# Antibody mutations against a bacterial DUF433 protein

Our target was a bacterial DUF433 domain-containing protein.

Target sequence: MNRITLEPGKRGGKPCIRGLRITVYDILSQLSQGATQQEILEDFPELEAEDILAVLSFAADRERKVYSVAV

Starting antibody Fv, with VH and VL each numbered sequentially: VH: QVQLVQSGAEVKKPGSSVKVSCKASGYTLGFRNINWVRQAPGQGLEYLGIIYDFDGEANYNEKFKGRVTITADKSTSTAYMELSSLRSEDTAVYYCARREYIKGGGGGPPYVWGQGTMVTVSS VL: DVVMTQSPLSLPVTLGQPASISCRSSQSLLKDGIFTYLYWFQQRPGQSPRRLIYQASKRDSGVPDRFSGSGSGTDFTLKISRVEAEDVGVYYCMQVITTVRTFGQGTKLEIK

Here is the predicted structure of the unmutated complex.
């Protein structure tokens, strides 16, 4: 996904959003605790609605690839 | 439910520093963005800054010119605000606040505020 | 920096009468064409602030429906349809469109 970035030295190399210091995990953690998309956008005003979708797409693709490797 | 409990009142001399703590009591709740706000006696609310959940990234109101440092300790669910080079104008109640996500479903969760910490700067 | 300007700063109101508080931002608080990034807070005497309204017009849980918010872009209004004694306090607007938030100056509501 073009919106997910990997930069050595930033957040320990964890997947971030568009070069921001906000990680995929940071957003997934908020969602898992019951945050709505709009609440996240209010809490992280640097984000766009498409960033939330990119986070979810990234996570879904990672889950699919893990199972493909095990096969 | 979630409570934000702040450290006790402090009396400080000009030129010194103060560090106010803000502990989240709902341990199973993730550490969220913590906002810091102050209110001088008889005055309005003034935003100091915000710390994002982990990596310690904080953003500050430029008015304070690097005198404010906001940090967090994830292992204790505690955020800190340190204000250095104190002046009499820094006498205020200091608040921490965060969004609460209420169990059982979404929509419009209240902001949870700490009880406030009075910091008095006087000779 | 986003500057938030409230008026009036002092608002004496007769019990049972309506009250209206204005808030203006120095830049638009509308994002993505549909999201409005404005909160209203109430601070009763001696208490921590409490959010009343989010997204300019939506009430938080437990907020009486006599409170309503409206506005778009840069101009916003908080209305109380019938003021009650418990409504005494200071009301603040706050923008949440930037990471460093900004409050209005506050409007002190008093019963006259």
């Amino acid at each position: 996904m073009n919106r997910i970035t990997l930069e050595p030295g930033k957040r320990g190399g964890k997947p971030c959003i568009r070069g921001l210091r906000i990680t995929v995990y940071d957003i997934l953690s908020q969602l898992s605790q019951g945050a709505t998309q709009q609440e996240i956008l209010e809490d992280f005003p640097e984000l766009e609605a498409e960033d939330i979708l990119a986070v979810l797409s990234f996570a879904a693709d990672r889950e699919r690839k893990v199972y493909s490797v095990a096969v | 439910q979630v409570q934000l409990v702040q450290s006790g009142a402090e009396v400080k001399k000009p030129g010194s520093s103060v560090k106010v703590s803000c502990k989240a009591s709902g341990y199973t709740l993730g550490f969220r963005n913590i906002n810091w706000v102050r209110q001088a006696p008889g005055q309005g609310l003034e935003y100091l800054g915000i710390i994002y959940d982990f990596d310690g990234e904080a953003n500050y109101n430029e008015k304070f010119k690097g005198r404010v440092t906001i940090t967090a300790d994830k292992s204790t669910s505690t955020a800190y605000m340190e204000l250095s080079s104190l002046r009499s104008e820094d006498t205020a109640v200091y608040y921490c606040a965060r969004r609460e996500y209420i169990k059982g479903g979404g929509g419009g969760p209240p902001y949870v505020w700490g009880q406030g910490t009075m910091v008095t700067v006087s000779s | 920096d986003v500057v938030m300007t409230q008026s009036p700063l002092s608002l004496p109101v007769t019990l049972g009468q309506p009250a209206s508080i204005s808030c203006r931002s120095s830049q638009s608080l509308l994002k993505d064409g549909i999201f409005t990034y404005l909160y209203w807070f109430q601070q009763r005497p001696g208490q921590s602030p409490r959010r009343l309204i989010y997204q300019a017009s939506k009430r938080d849980s437990g907020v009486p429906d006599r409170f309503s918010g409206s506005g778009s872009g840069t101009d916003f209004t908080l209305k109380i349809s019938r003021v009650e004694a418990e409504d005494v306090g200071v009301y603040y607007c706050m923008q949440v469109i930037t990471t460093v938030r900004t409050f209005g100056q506050g409007t002190k509501l008093e019963i006259k």

Every structure here was a computer model, and every effect on binding was predicted from those models rather than measured.

## The VH loops and the VL contacts with target Glu42

We began with VH D55K + VL Y39A. VH Asp55 had formed a salt bridge with target Arg11, while VL Tyr39 had packed against target Glu42 and hydrogen-bonded to it. Predicted affinity fell sharply, and the starting design remained our baseline, the best so far. No reliable pose emerged. Lysine facing arginine and alanine abandoning a hydrogen bond were both plausible causes.

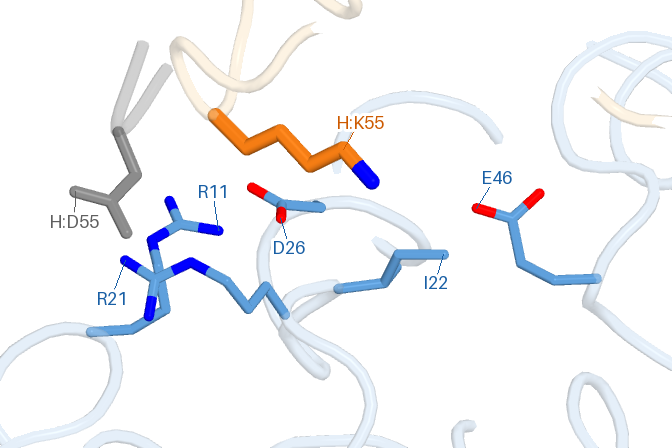
VH D55K, with the old side chain gray, the new one orange, and target Arg11, Arg21, Ile22, Asp26 and Glu46 blue. In every panel, a dashed line is a polar contact in that particular model; the description keeps to bonds found in a majority of the models.

The second trial, VH N33I, replaced an asparagine that touched target Phe44 and hydrogen-bonded to the backbone of target Asp43. It was predicted to be tolerated, and the baseline stood. Isoleucine lay against both residues, and VH Tyr52 picked up the backbone bond, perhaps compensating.

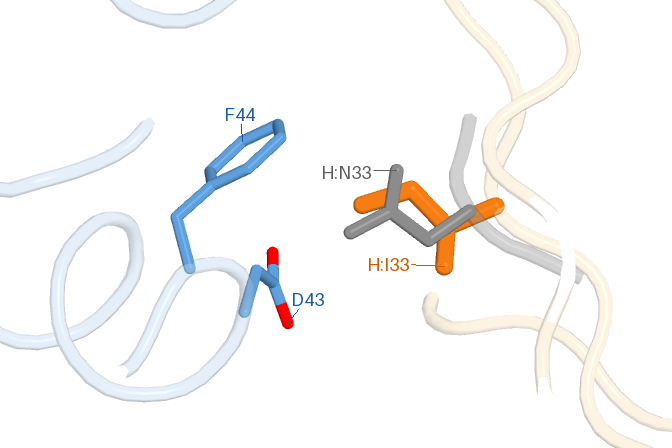
VH N33I beside target Asp43 and Phe44.

With VH D55Q + VL Y39R, we returned to the salt bridge with target Arg11 and the hydrogen bond to target Glu42. This pair scored below the baseline. Glutamine hydrogen-bonded to Arg11, and the new arginine formed salt bridges with target Glu42 and Asp43, but VH Tyr52 lost its bond to target Glu46. Apparently, new charge pairs did not repay what had been disturbed.

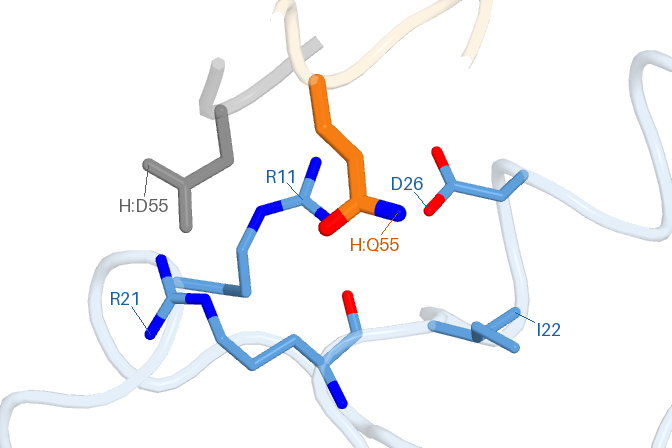
VH D55Q with target Arg11, Arg21, Ile22 and Asp26.

Next came VH Y52S + VH Y111R. Tyr52 had rested against target Ile22, Phe44 and Glu46, hydrogen-bonding to the last, whereas Tyr111 only grazed target Asp43. The pair was predicted to be severely damaging, and the complex could not be modelled with confidence. Serine may have left a gap where the ring had been, although the arginine could also have contributed.

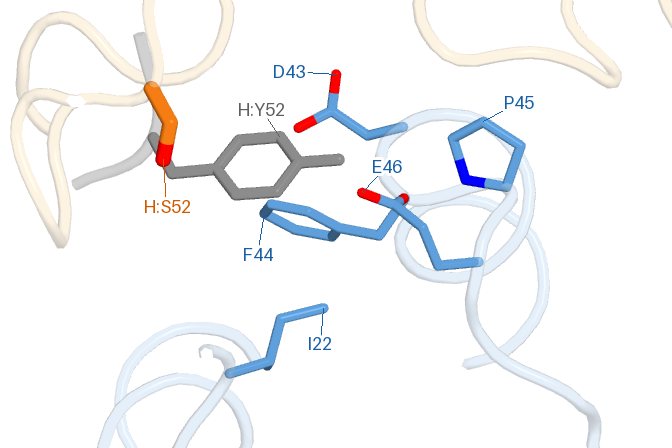
VH Y52S with target Ile22 and Asp43 through Glu46.

The fifth trial, VH D53T, changed a residue that just brushed target Arg11 and Asp26. It scored level with the baseline and was not kept. Threonine made no lasting target contact. Nearby, VH Asp55 lost its salt bridge to Arg11, which suggested that this bridge was dispensable.

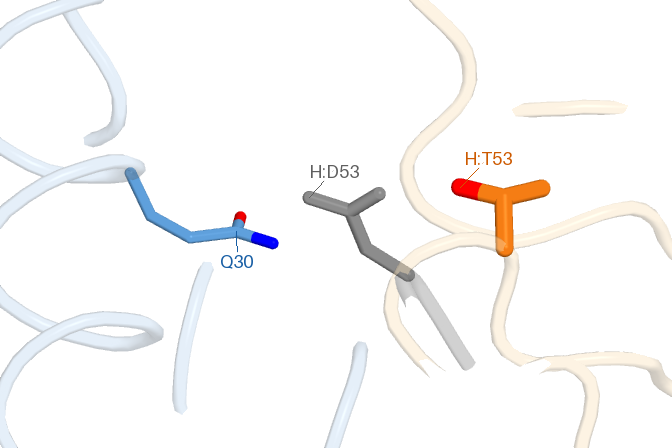
VH D53T shown with target Gln30.

Then we had VH D55N + VL R101I. The aspartate had paired with target Arg11, and the VL arginine had hydrogen-bonded to the backbone of target Glu42. Predicted affinity fell steeply, leaving no dependable pose to inspect. The previous trial cast suspicion on losing VL Arg101, but neither mutation was tested alone.

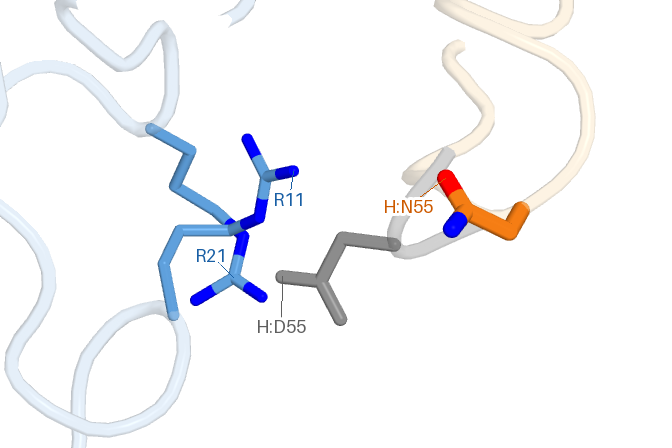
VH D55N laid onto the baseline's pose, with target Arg11 and Arg21.

## The loops near target Gln33 and Ala49

In the seventh trial, VH G30H + VH Y101T, the glycine had hardly reached target Gln33, while the tyrosine had touched target Ala35 and hydrogen-bonded to Asp43. Predicted affinity held about steady, so the baseline stayed. Histidine packed against Gln33, and threonine gave up the tyrosine's contacts. Gains, including extra packing by VH Phe54, may have balanced losses.

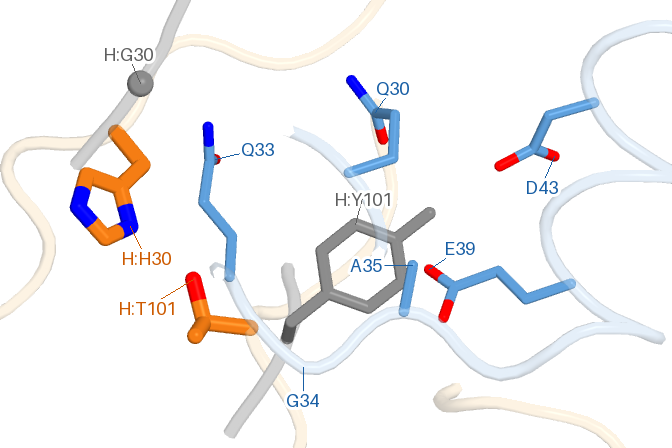
VH G30H + VH Y101T with target Gln30, Gln33, Gly34, Ala35, Glu39 and Asp43.

What about VH L29S + VL D32E? The leucine had no consistent target contact, and the aspartate only skimmed target Ala49. The pair scored above the baseline, and both mutations were carried forward. VH Ser29 hydrogen-bonded to target Gln33 through its side chain and backbone. VL Glu32 packed against target Glu48 and Ala49 and bonded to the Ala49 backbone. Together, these contacts probably outweighed the repulsion between the glutamates.

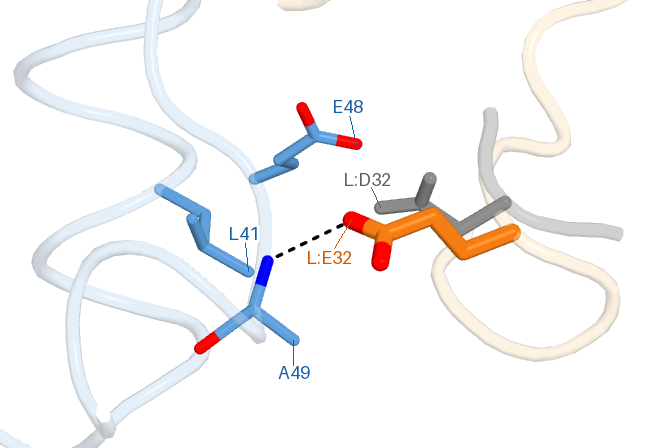
VL D32E near target Leu41, Glu48 and Ala49.

## Around target Leu41, Asp43 and Phe44

The ninth trial was VH Y52R + VL Y37F. VH Tyr52 had contacted target Phe44 and hydrogen-bonded to Glu46, and VL Tyr37 had lain against target Leu41 and Glu42. The combination was predicted to stabilize the complex and became the baseline. Arginine kept the Phe44 contact, formed a salt bridge with Glu46 and bonded to the backbone of target Asp43. Phenylalanine kept its predecessor's packing and added target Gln38. A long, positive side chain seemed suited to this acidic stretch, though either mutation could have driven the gain.

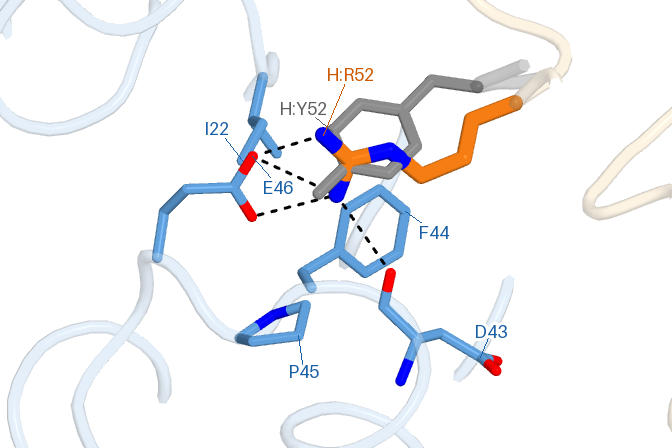
VH Y52R with target Ile22 and Asp43 through Glu46.

VH R99K followed. This arginine had formed salt bridges with target Glu42 and Asp43, packed against target Glu39 and hydrogen-bonded to its backbone. The mutation was predicted to be tolerated but was not adopted. Lysine preserved the bridges and the backbone bond, so either positive side chain appeared to serve.

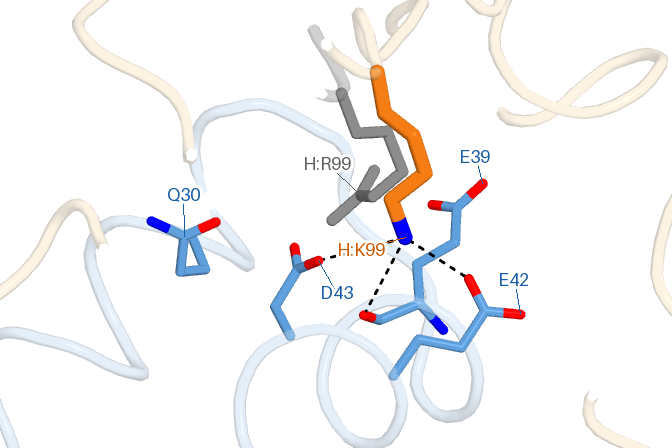
VH R99K with target Gln30, Glu39, Glu42 and Asp43.

In VH R52Y + VL F35S, we replaced the arginine that engaged target Asp43, Phe44 and Glu46, along with a ring that covered target Gln37, Gln38 and Leu41. Predicted affinity fell. Tyrosine offered Glu46 a hydrogen bond in place of the salt bridge, serine scarcely reached Gln38, and VL Thr36 and Gln55 lost their bonds to Gln38. Lost charge pairing and lost packing may both have mattered.

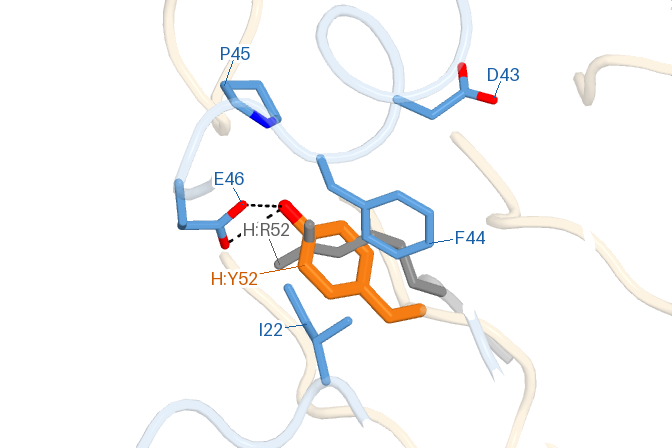
VH R52Y with target Ile22 and Asp43 through Glu46.

The twelfth trial was VH N33Y, at an asparagine that by now rested against target Asp43. It scored about the same as the baseline and was set aside. Tyrosine added a hydrogen bond to Asp43, but VH Arg99 lost its bridge to target Glu42, possibly cancelling the benefit.

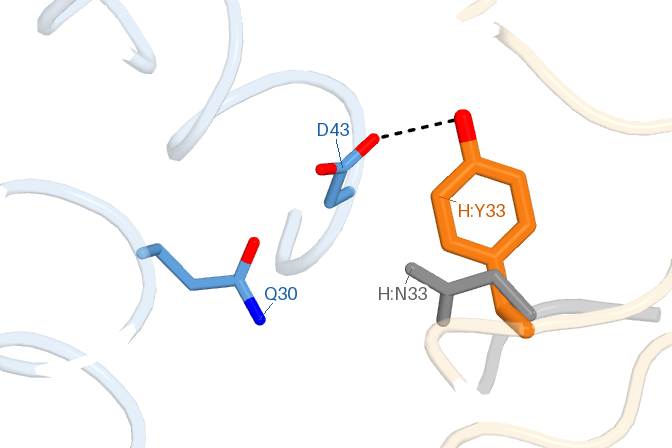
VH N33Y beside target Gln30 and Asp43.

VH F54H changed a ring that sat against target Arg11, Ile22 and Phe44. It was predicted to be advantageous and joined the baseline. Histidine retained the Ile22 and Phe44 contacts, reached target Asp26 and hydrogen-bonded to Arg11 through its own backbone. A smaller, polar ring probably suited this mix of charged and hydrophobic neighbours.

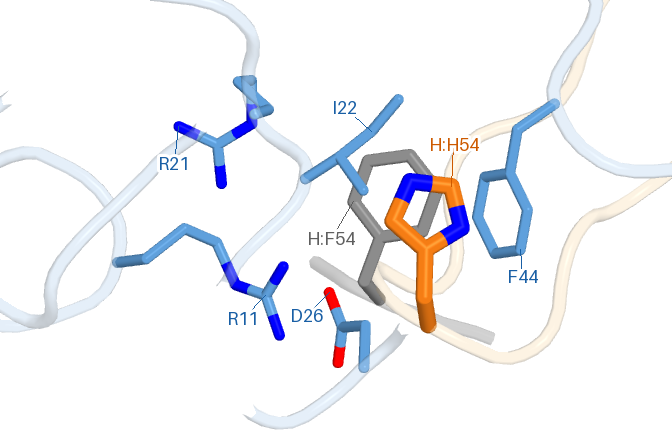
VH F54H among target Arg11, Arg21, Ile22, Asp26 and Phe44.

## CDR-H3 and CDR-L1 at target Glu39 and Ala49

We then came to VH P109K + VL E32M. The proline had leaned on target Glu39, and the VL glutamate had touched target Ala49 and bonded to its backbone. The pair was predicted to destabilize the complex. Lysine gained a salt bridge with Glu39 and a bond to the backbone of target Gly34, while methionine packed against target Leu41, Glu48 and Ala49. However, the Ala49 backbone bond disappeared, as did the one from VH Arg99 to Glu39. Those losses may have counted for more than the gains.

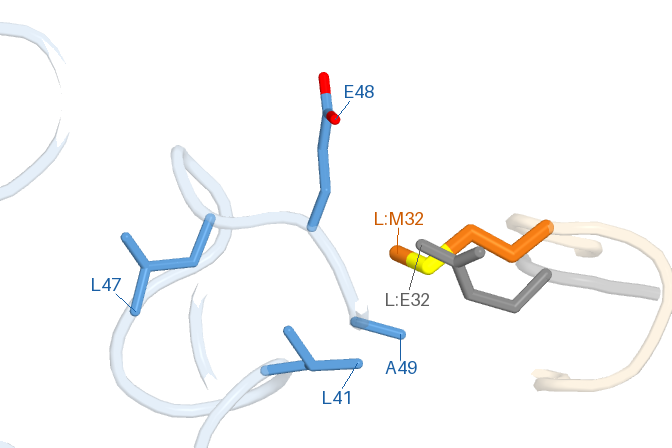
VL E32M with target Leu41, Leu47, Glu48 and Ala49.

The fifteenth trial, VH R99P + VL E32D, changed the arginine that held target Glu39, Glu42 and Asp43, and the glutamate bonded to target Ala49. It scored far below the baseline. Proline made only glancing contact with Asp43, while aspartate kept the Ala49 bond but sat near the like charge of target Glu48. The missing salt bridges and proline's constraint on the loop were likely causes, though the aspartate's share was unresolved.

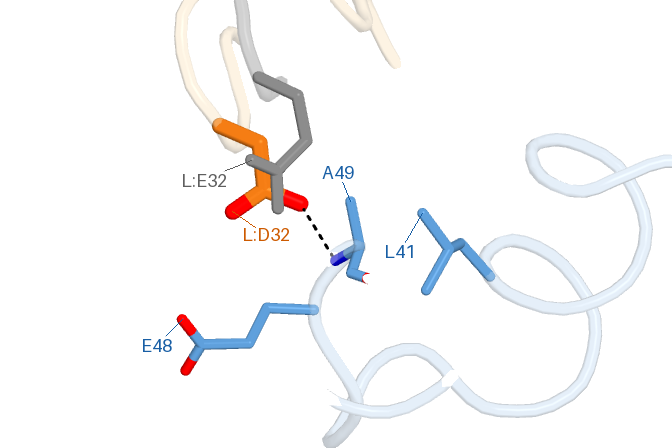
VL E32D near target Leu41, Glu48 and Ala49.

VH R99F altered only that arginine, with its backbone bond to target Glu39 and bridges to Glu42 and Asp43. The mutation was predicted to be damaging. Phenylalanine merely packed against Asp43, and VH His54 lost its contacts with target Ile22 and Phe44. Set beside the tolerated lysine, this suggested that bulk could not substitute for positive charge.

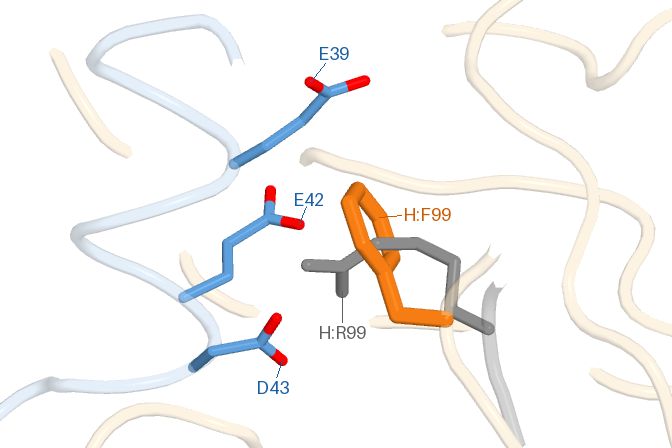
VH R99F with target Glu39, Glu42 and Asp43.

## The interface as a whole

The best design came from the thirteenth trial. It carried VH L29S + VH Y52R + VH F54H + VL D32E + VL Y37F and scored far above the start, with a confidently modelled interface.

Final sequence: VH: QVQLVQSGAEVKKPGSSVKVSCKASGYTSGFRNINWVRQAPGQGLEYLGIIRDHDGEANYNEKFKGRVTITADKSTSTAYMELSSLRSEDTAVYYCARREYIKGGGGGPPYVWGQGTMVTVSS VL: DVVMTQSPLSLPVTLGQPASISCRSSQSLLKEGIFTFLYWFQQRPGQSPRRLIYQASKRDSGVPDRFSGSGSGTDFTLKISRVEAEDVGVYYCMQVITTVRTFGQGTKLEIK

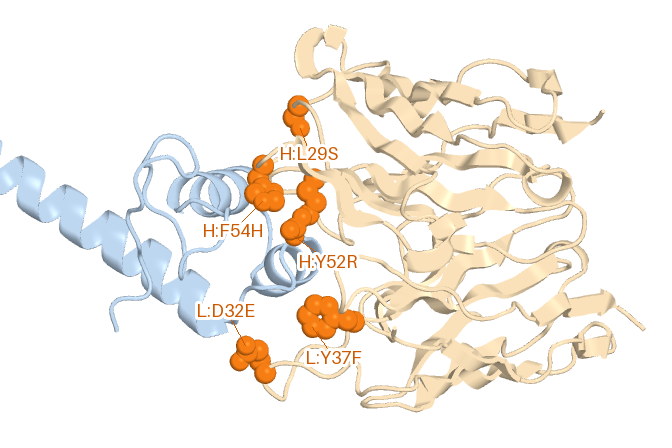
The final complex, with the target pale blue, the binder pale orange and side chains that differ from the start as orange spheres.

So what did this target want? The predictions favored long, positive side chains facing its acidic stretch: arginine or lysine at VH 99 for target Glu42 and Asp43, and probably arginine at VH 52 for target Glu46. At VH 54, they preferred histidine's polar ring. The favored design also laid VL Phe35 and Phe37 over target Gln38 and Leu41, hydrogen-bonded VL Tyr39 to target Glu42, and reached the target backbone with VL Lys31, Glu32 and Arg101.

VH 33 and 53 accepted the replacements tried, and the salt bridge from VH Asp55 seemed optional. VH Ser29 arrived in a favorable pair, but its bonds were absent from the final model, leaving its role uncertain.

Above all, the predictions argued against removing the charge at VH 99. On evidence from paired mutations only, they also disfavored shrinking VH 52 or VL 35 to serine and replacing VL Tyr39 or Arg101. Nor did they reward positive charge everywhere: the variants with arginine at VL 39 or lysine at VH 109 gained salt bridges but lost existing hydrogen bonds, and their predicted affinity fell.